# Substitutions in a nanobody directed at MqsR

The target is the bacterial mRNA interferase MqsR.

Target sequence: MEKRSPHSKLSVVKALVEAGKVRATHSARLGAAALGLDLSAVLAVVMELTPADFYKSMTTHADHTVWQDVYRPSTQTGDVYLKLTVIDDVLIVSFKEL

Starting nanobody, numbered sequentially along the chain: QVQLQESGGGLVQAGGSLRLSCAASGGTSSIVAMGWFRQAPGKEREFVAASNTVRGTTYYADSVRGRFTISRDNAKNTVYLEMNSLKPEDTAVYYCAATSKPSSNYETLSAFSFWGQGTQVTVSS

Here is the predicted structure of the unmutated complex.
């Protein structure tokens, strides 16, 4: 399923990231590394996200009750595809070049 | 350990210009923001300008907006502060700051972990 509004408020996402309640999948770390970015740099992108960066929200194949928010922000390395979800913490699901 | 070295301070007449530089060295790959703070005698250190090094977003104190410009040389891990239309009120020690911790607010002292020694800027009337 898809929707055109964020599932999680950016204010909540940013508060969790600042509290250190964040992790990234292996694929997200690999995608960031391909752009020369470590986790700190990925999280710096997250902290600068705005509603204008939002693209869509979508459910996972494994669990249709779990929503993932997709953002397409600009960075100094180019435009990126960033997917995240909030469980107890923020999970960076994808981070890659558009 | 990140080390910051400011340069470019000095004495200038009101209405004049100066360019400050801050070079970062030692473990700089995780730096996500750099900025400038200043402290006049008898006052608290205050925010001047900052830049997010990943997205390139810039932030300015209201008192310097339109007069000061922060920029970065991506190749050199160096941040600059171009100061134009200087006023006597801009007289202060200017400190470079950097952090590896992402934040929602780079306008506060607590956002930054690494600090330079400061460079004096004096604006004569």
């Amino acid at each position: 399923m898809e929707k055109r509004s964020p599932h999680s408020k950016l204010s909540v996402v940013k508060a969790l990231v600042e509290a250190g309640k964040v992790r990234a999948t292996h694929s997200a770390r690999l995608g960031a590394a391909a752009l020369g970015l470590d986790l700190s740099a990925v999280l710096a992108v997250v902290m600068e996200l705005t509603p204008a960066d939002f693209y869509k929200s979508m459910t996972t194949h494994a669990d249709h009750t779990v929503w993932q928010d997709v953002y397409r922000p600009s960075t100094q390395t180019g435009d990126v595809y960033l997917k995240l979800t909030v469980i107890d913490d923020v999970l960076i699901v994808s981070f890659k070049e558009l | 350990q990140v080390q910051l070295q400011e340069s470019g301070g000095g004495l200038v007449q009101a209405g004049g210009s100066l360019r400050l530089s801050c070079a970062a060295s030692g473990g700089t790959s995780s730096i996500v923001a750099m900025g400038w703070f200043r402290q006049a005698p008898g006052k608290e250190r205050e925010f001047v300008a900052a830049s997010n090094t990943v997205r390139g977003t810039t932030y300015y104190a209201d008192s310097v907006r339109g007069r000061f410009t922060i920029s970065r040389d991506n190749a050199k891990n160096t941040v600059y502060l171009e100061m134009n239309s200087l006023k006597p009120e801009d007289t202060a020690v200017y400190y470079c700051a950097a952090t590896s911790k992402p934040s929602s607010n780079y306008e506060t002292l607590s956002a930054f972990s690494f600090w330079g020694q400061g460079t004096q800027v004096t604006v004569s009337s």

All structures and effects described here are computed predictions of the binding interface, not measurements.

## 1. Variant T57K

It seems from the prediction that the T57K variant binds about as strongly as its parent, the starting nanobody. In CDR2, Thr57 only grazes target Glu48, whereas lysine forms a salt bridge with it. The binder's Arg55 meanwhile loses a backbone hydrogen bond to target Gln76, which may offset the gain. The parent is retained.

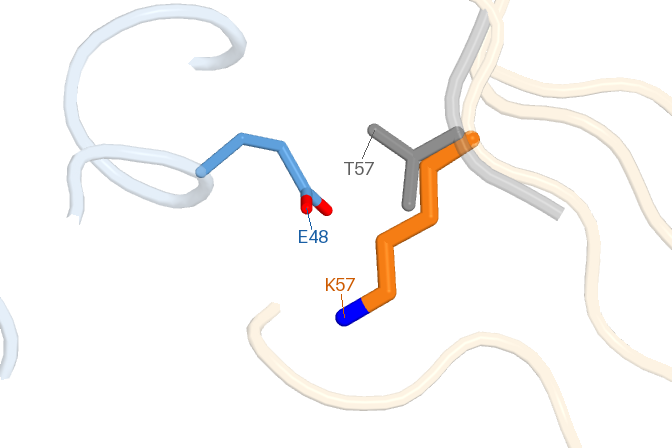
T57K beside target Glu48, with the old side chain gray, the new one orange and the target blue. These views use one predicted model apiece and draw its polar contacts as dashes; the discussion ignores those that don't recur across predictions.

## 2. Variant R55N/S103G

Introduce R55N and S103G and what you get is a steep decline in predicted binding. In the parent's CDR2, Arg55 lies against target Val45 and Glu48, forms a salt bridge with Asp53, and hydrogen-bonds to the Glu48 and Ser74 backbones. Ser103 in CDR3 merely brushes the target. The variant cannot be placed reliably, so the arginine's loss is only the likelier cause. Neither substitution is kept.

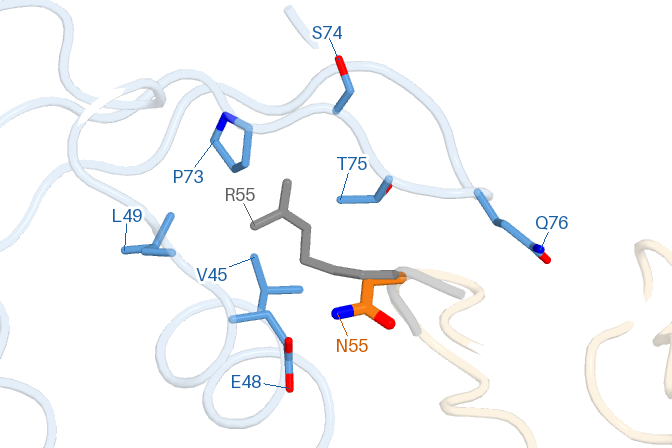
R55N with target Val45, Glu48, Leu49 and Pro73 through Gln76.

## 3. Variant V32L

V32L in the binder, when compared with the parent, produces tighter predicted binding. Val32 in CDR1 rests on Ser40 and Ala44 of a target helix, and the longer leucine also reaches Ala41. Binder Val54 gains contact with target Leu37, while binder Ser104 loses a backbone hydrogen bond to target Glu18. Broader nonpolar packing appears to outweigh that loss, and this variant becomes the parent.

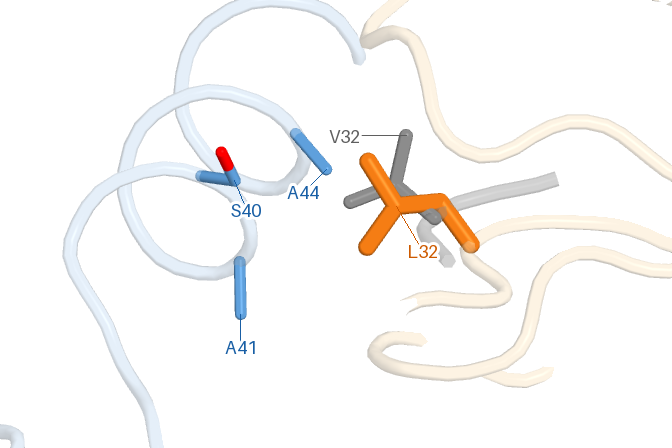
V32L with target Ser40, Ala41 and Ala44.

## 4. Variant L32V/N105D

When L32V and N105D are introduced, the modelled complex is weaker. Valine gives up target Ala41, although binder Ser104 recovers its backbone hydrogen bond. Position 105 in CDR3 makes no lasting contact as either asparagine or aspartate. The result fits the advantage just seen for leucine, though the added charge may also matter. The parent stands.

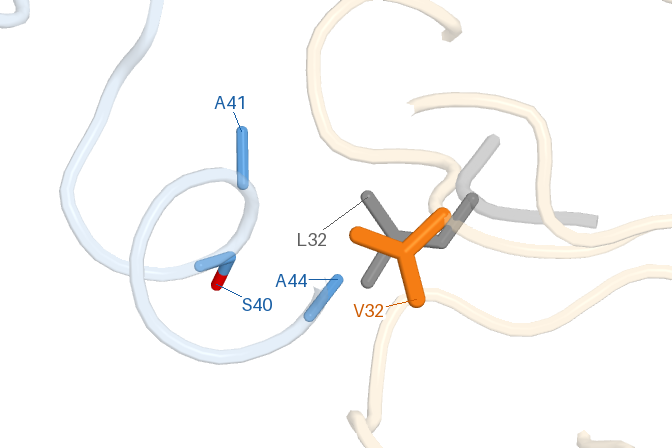
L32V with target Ser40, Ala41 and Ala44.

## 5. Variant N52S/A111P

The N52S/A111P variant seems, in the model, to bind far more strongly than the parent. Ser52 in CDR2 hydrogen-bonds to target Glu48, as asparagine did. Binder Thr57 now bonds to Glu48 too, and binder Ser104 settles against target Met47. Position 111 in CDR3 has no stable contact before or after. The smaller serine may let its neighbours approach, or proline may stiffen CDR3, but their effects cannot be separated. Both are carried forward.

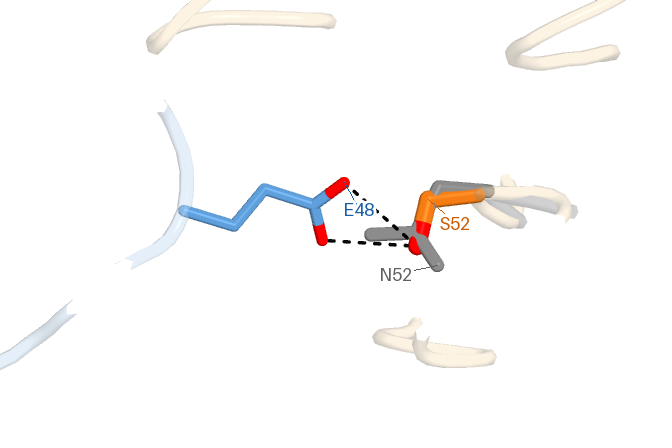
N52S beside target Glu48.

## 6. Variant L32V/L109I

Introduce L32V with L109I and the result is a sharp fall in computed binding. Position 32 again loses target Ala41, and binder Val54 parts from target Leu37. Neither leucine nor isoleucine at 109 in CDR3 engages the target consistently. The contacts do not explain why this fall exceeds that of variant 4. Both substitutions are discarded.

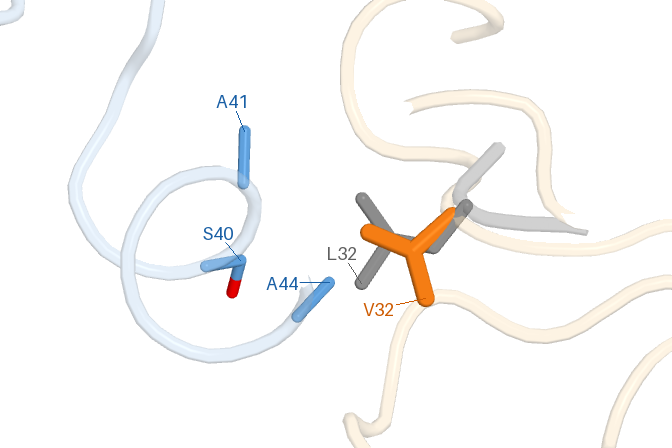
L32V beside target Ser40, Ala41 and Ala44.

## 7. Variant S30M

Compared with the parent, S30M produces roughly equivalent predicted binding. Neither serine nor methionine at this CDR1 position holds a contact with the target, so the larger nonpolar side chain apparently finds nothing to rest on. The parent is unchanged.

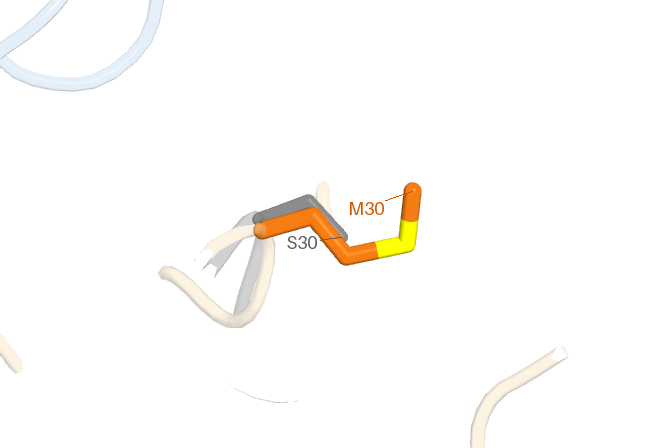
S30M, with no target residue near enough to draw.

## 8. Variant R55I/P102V

When R55I and P102V are introduced, the predicted complex is far weaker, and its geometry is uncertain. Isoleucine cannot reproduce the salt bridge or side-chain hydrogen bonds of binder Arg55. In the parent's CDR3, Pro102 sits against target Ser40, Leu43 and Ala44. Two contact sites change at once, so either could be responsible, and neither substitution is kept.

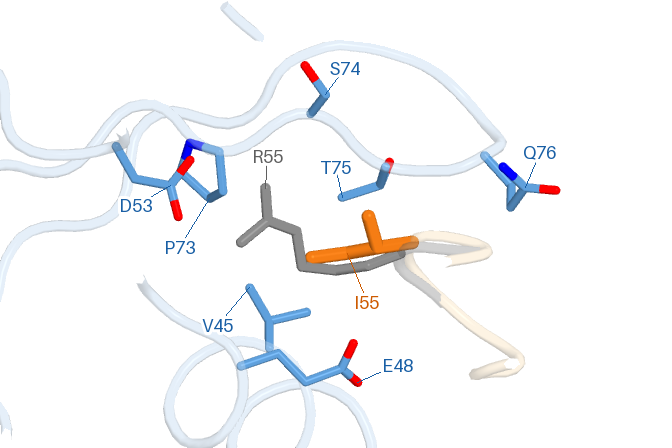
R55I laid onto the parent's pose, with target Val45, Glu48, Asp53 and Pro73 through Gln76.

## 9. Variant S30M/T57K

It seems that the S30M/T57K variant, as modelled, binds more strongly than the parent. Binder Met30 still has no persistent contact. Where Thr57 offered a hydrogen bond to target Glu48, Lys57 lies along that residue and bonds to its backbone.

Since S30M alone changes little in this parent, lysine is the likelier contributor. Yet T57K is neutral in variant 1, so its benefit appears to depend on context, perhaps on binder Ser52 or Met30. Both substitutions enter the new parent.

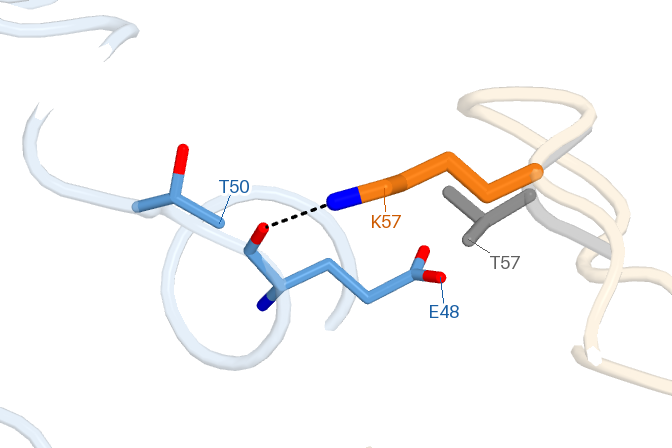
T57K with target Glu48 and Thr50.

## 10. Variant T53Y

Introduce T53Y and what you get is a decline in predicted binding. Threonine and tyrosine at this CDR2 position both just skim target Gln76. Binder Tyr106 gains a hydrogen bond to target Glu48, but binder Lys57 no longer packs there. The bulky ring may disturb the loop while adding little contact of its own. Threonine stays.

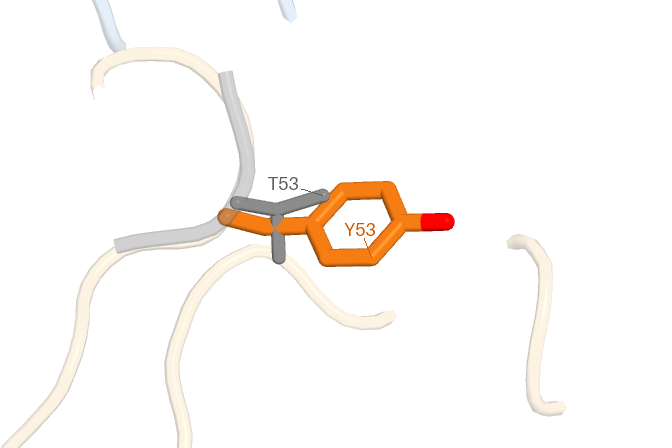
T53Y, with no target residue close enough to show.

## 11. Variant S104A

S104A in the binder, set against the parent, produces about the same computed binding. Serine and alanine alike make only glancing contact with target Lys14 and Met47, which suggests that this CDR3 hydroxyl is dispensable in the present parent. The substitution is not adopted.

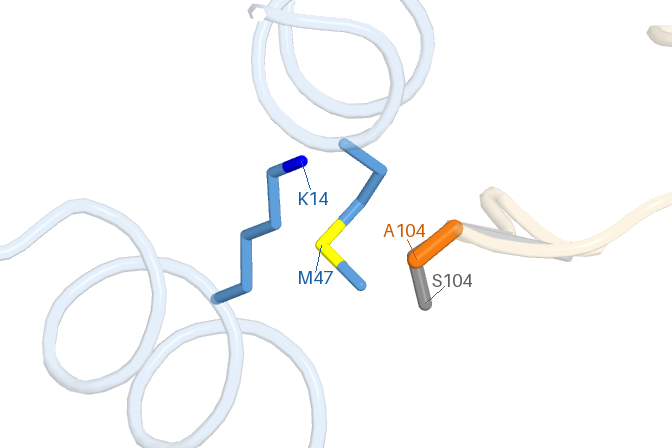
S104A with target Lys14 and Met47.

## 12. Variant L32V/S52G

When L32V and S52G are introduced, the complex is predicted to be weaker. Valine again falls short of target Ala41, and glycine lacks the hydroxyl that bonds to target Glu48. Binder Lys57 and Tyr106 also lose contacts with that glutamate. Binder Met30 now reaches target Asp38 and Ala41, apparently without making up the difference. The parent is retained.

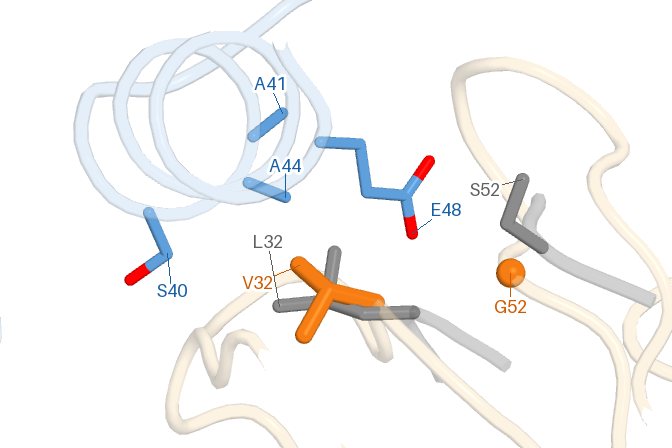
L32V and S52G with target Ser40, Ala41, Ala44 and Glu48.

## 13. Variant P102V/Y106N

The P102V/Y106N variant appears in the prediction to bind far less strongly than the parent. The proline ring fits against target Ser40, Leu43 and Ala44, whereas valine scarcely meets Ala44 and Met47. Asparagine at 106 does not replace the tyrosine's packing against target Glu48. The nanobody shifts position, plausibly because CDR3 loses two supports together. Neither substitution is kept.

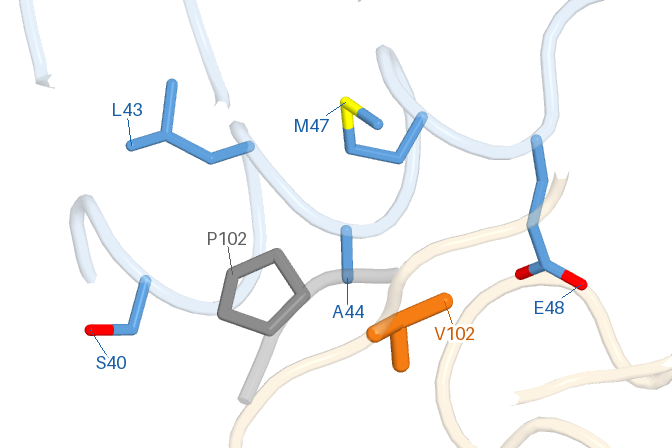
P102V with target Ser40, Leu43, Ala44, Met47 and Glu48.

## 14. Variant M30F/L32I

Introduce M30F and L32I and predicted binding declines. Binder Phe30 gains contact with target Ala41, but Ile32 keeps only Ala44 of the three helix residues that leucine covers. Isoleucine, like valine, branches next to the backbone and may fit this surface less well, although the phenylalanine could share responsibility. The parent stands.

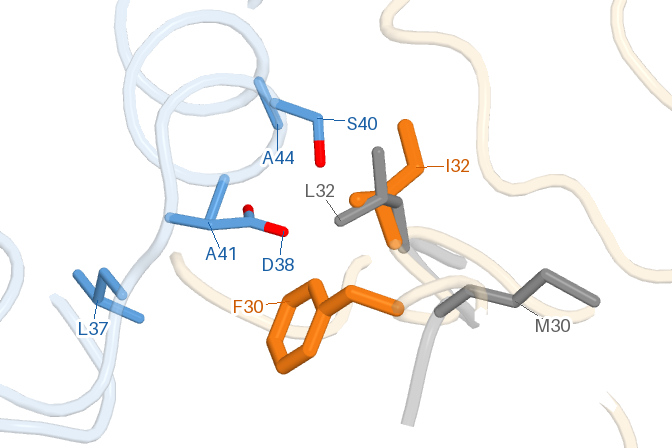
L32I and M30F with target Leu37, Asp38, Ser40, Ala41 and Ala44.

## 15. Variant R55N

R55N, when compared with the parent, produces much looser predicted binding, with no dependable placement on the target. This time the arginine's loss is isolated. Asparagine is neutral and probably too short to link target Asp53 with the backbones of Glu48 and Ser74 as the guanidinium group does. Arg55 stays in the binder.

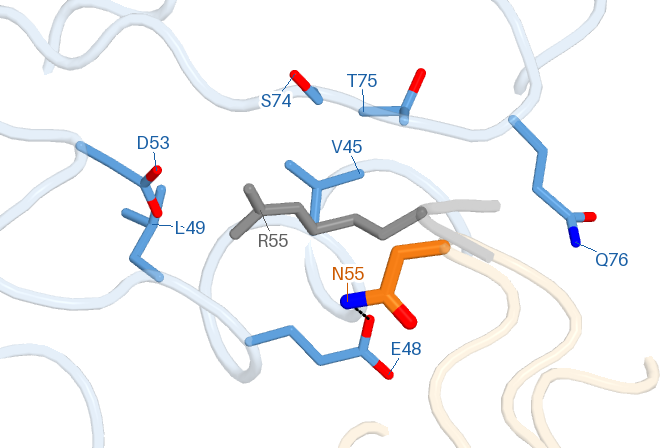
R55N with target Val45, Glu48, Leu49, Asp53 and Ser74 through Gln76.

## 16. Variant S52R/T53H

When S52R and T53H are introduced, the modelled complex is far weaker. Binder Arg52 forms a salt bridge with target Glu48, but Lys57 loses both its contacts there. Binder Arg55 trades target Val45 for Thr75, and binder Met30 gains target Asp38 and Ala41. Histidine at 53, like threonine, hardly reaches target Gln76. Crowding around the glutamate is a plausible cause, though neither substitution is isolated. Both are discarded.

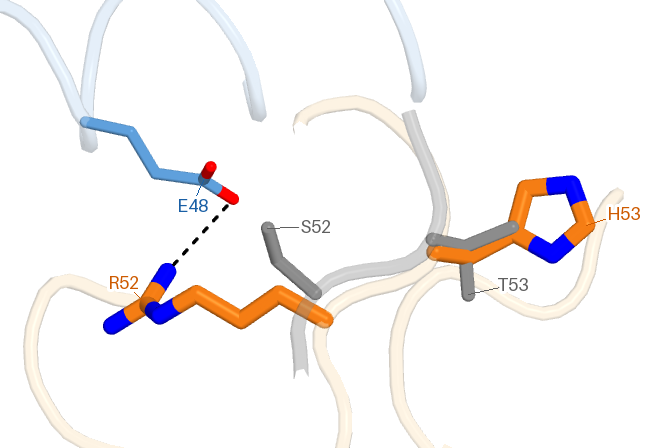
S52R and T53H beside target Glu48.

## The resulting design and what MqsR favors

The best design is variant 9, which carries S30M, V32L, N52S, T57K and A111P. It is predicted to bind far better than the starting nanobody, and its interface is modelled with confidence.

Final sequence: QVQLQESGGGLVQAGGSLRLSCAASGGTSMILAMGWFRQAPGKEREFVAASSTVRGKTYYADSVRGRFTISRDNAKNTVYLEMNSLKPEDTAVYYCAATSKPSSNYETLSPFSFWGQGTQVTVSS

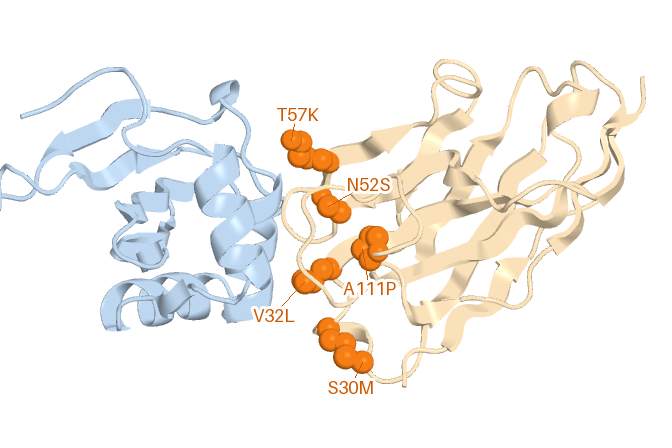
The final complex, with the target pale blue, the binder pale orange and side chains that differ from the start as orange spheres.

The predictions favor nonpolar side chains that match the target helix from Ser40 to Val45. Leucine serves better than valine at binder position 32, with Pro102 alongside. Binder Val54, never varied, adds packing and a backbone hydrogen bond to target Gln76.

The clearest preference is for arginine at binder position 55, whose length, charge and hydrogen-bond donors join target Asp53, Glu48 and Ser74. Around Glu48, the favored binder places a small hydroxyl at 52, lysine at 57, a hydrogen-bonding Tyr59 and the ring of Tyr106. An added salt bridge to that glutamate does not by itself ensure a predicted gain.

Binder positions 30 and 104 tolerate methionine and alanine, respectively. The predictions argue against replacing Arg55 or enlarging Thr53 to tyrosine. On the evidence of paired substitutions only, they also disfavor isoleucine at 32, glycine or arginine at 52, and giving up Pro102 and Tyr106.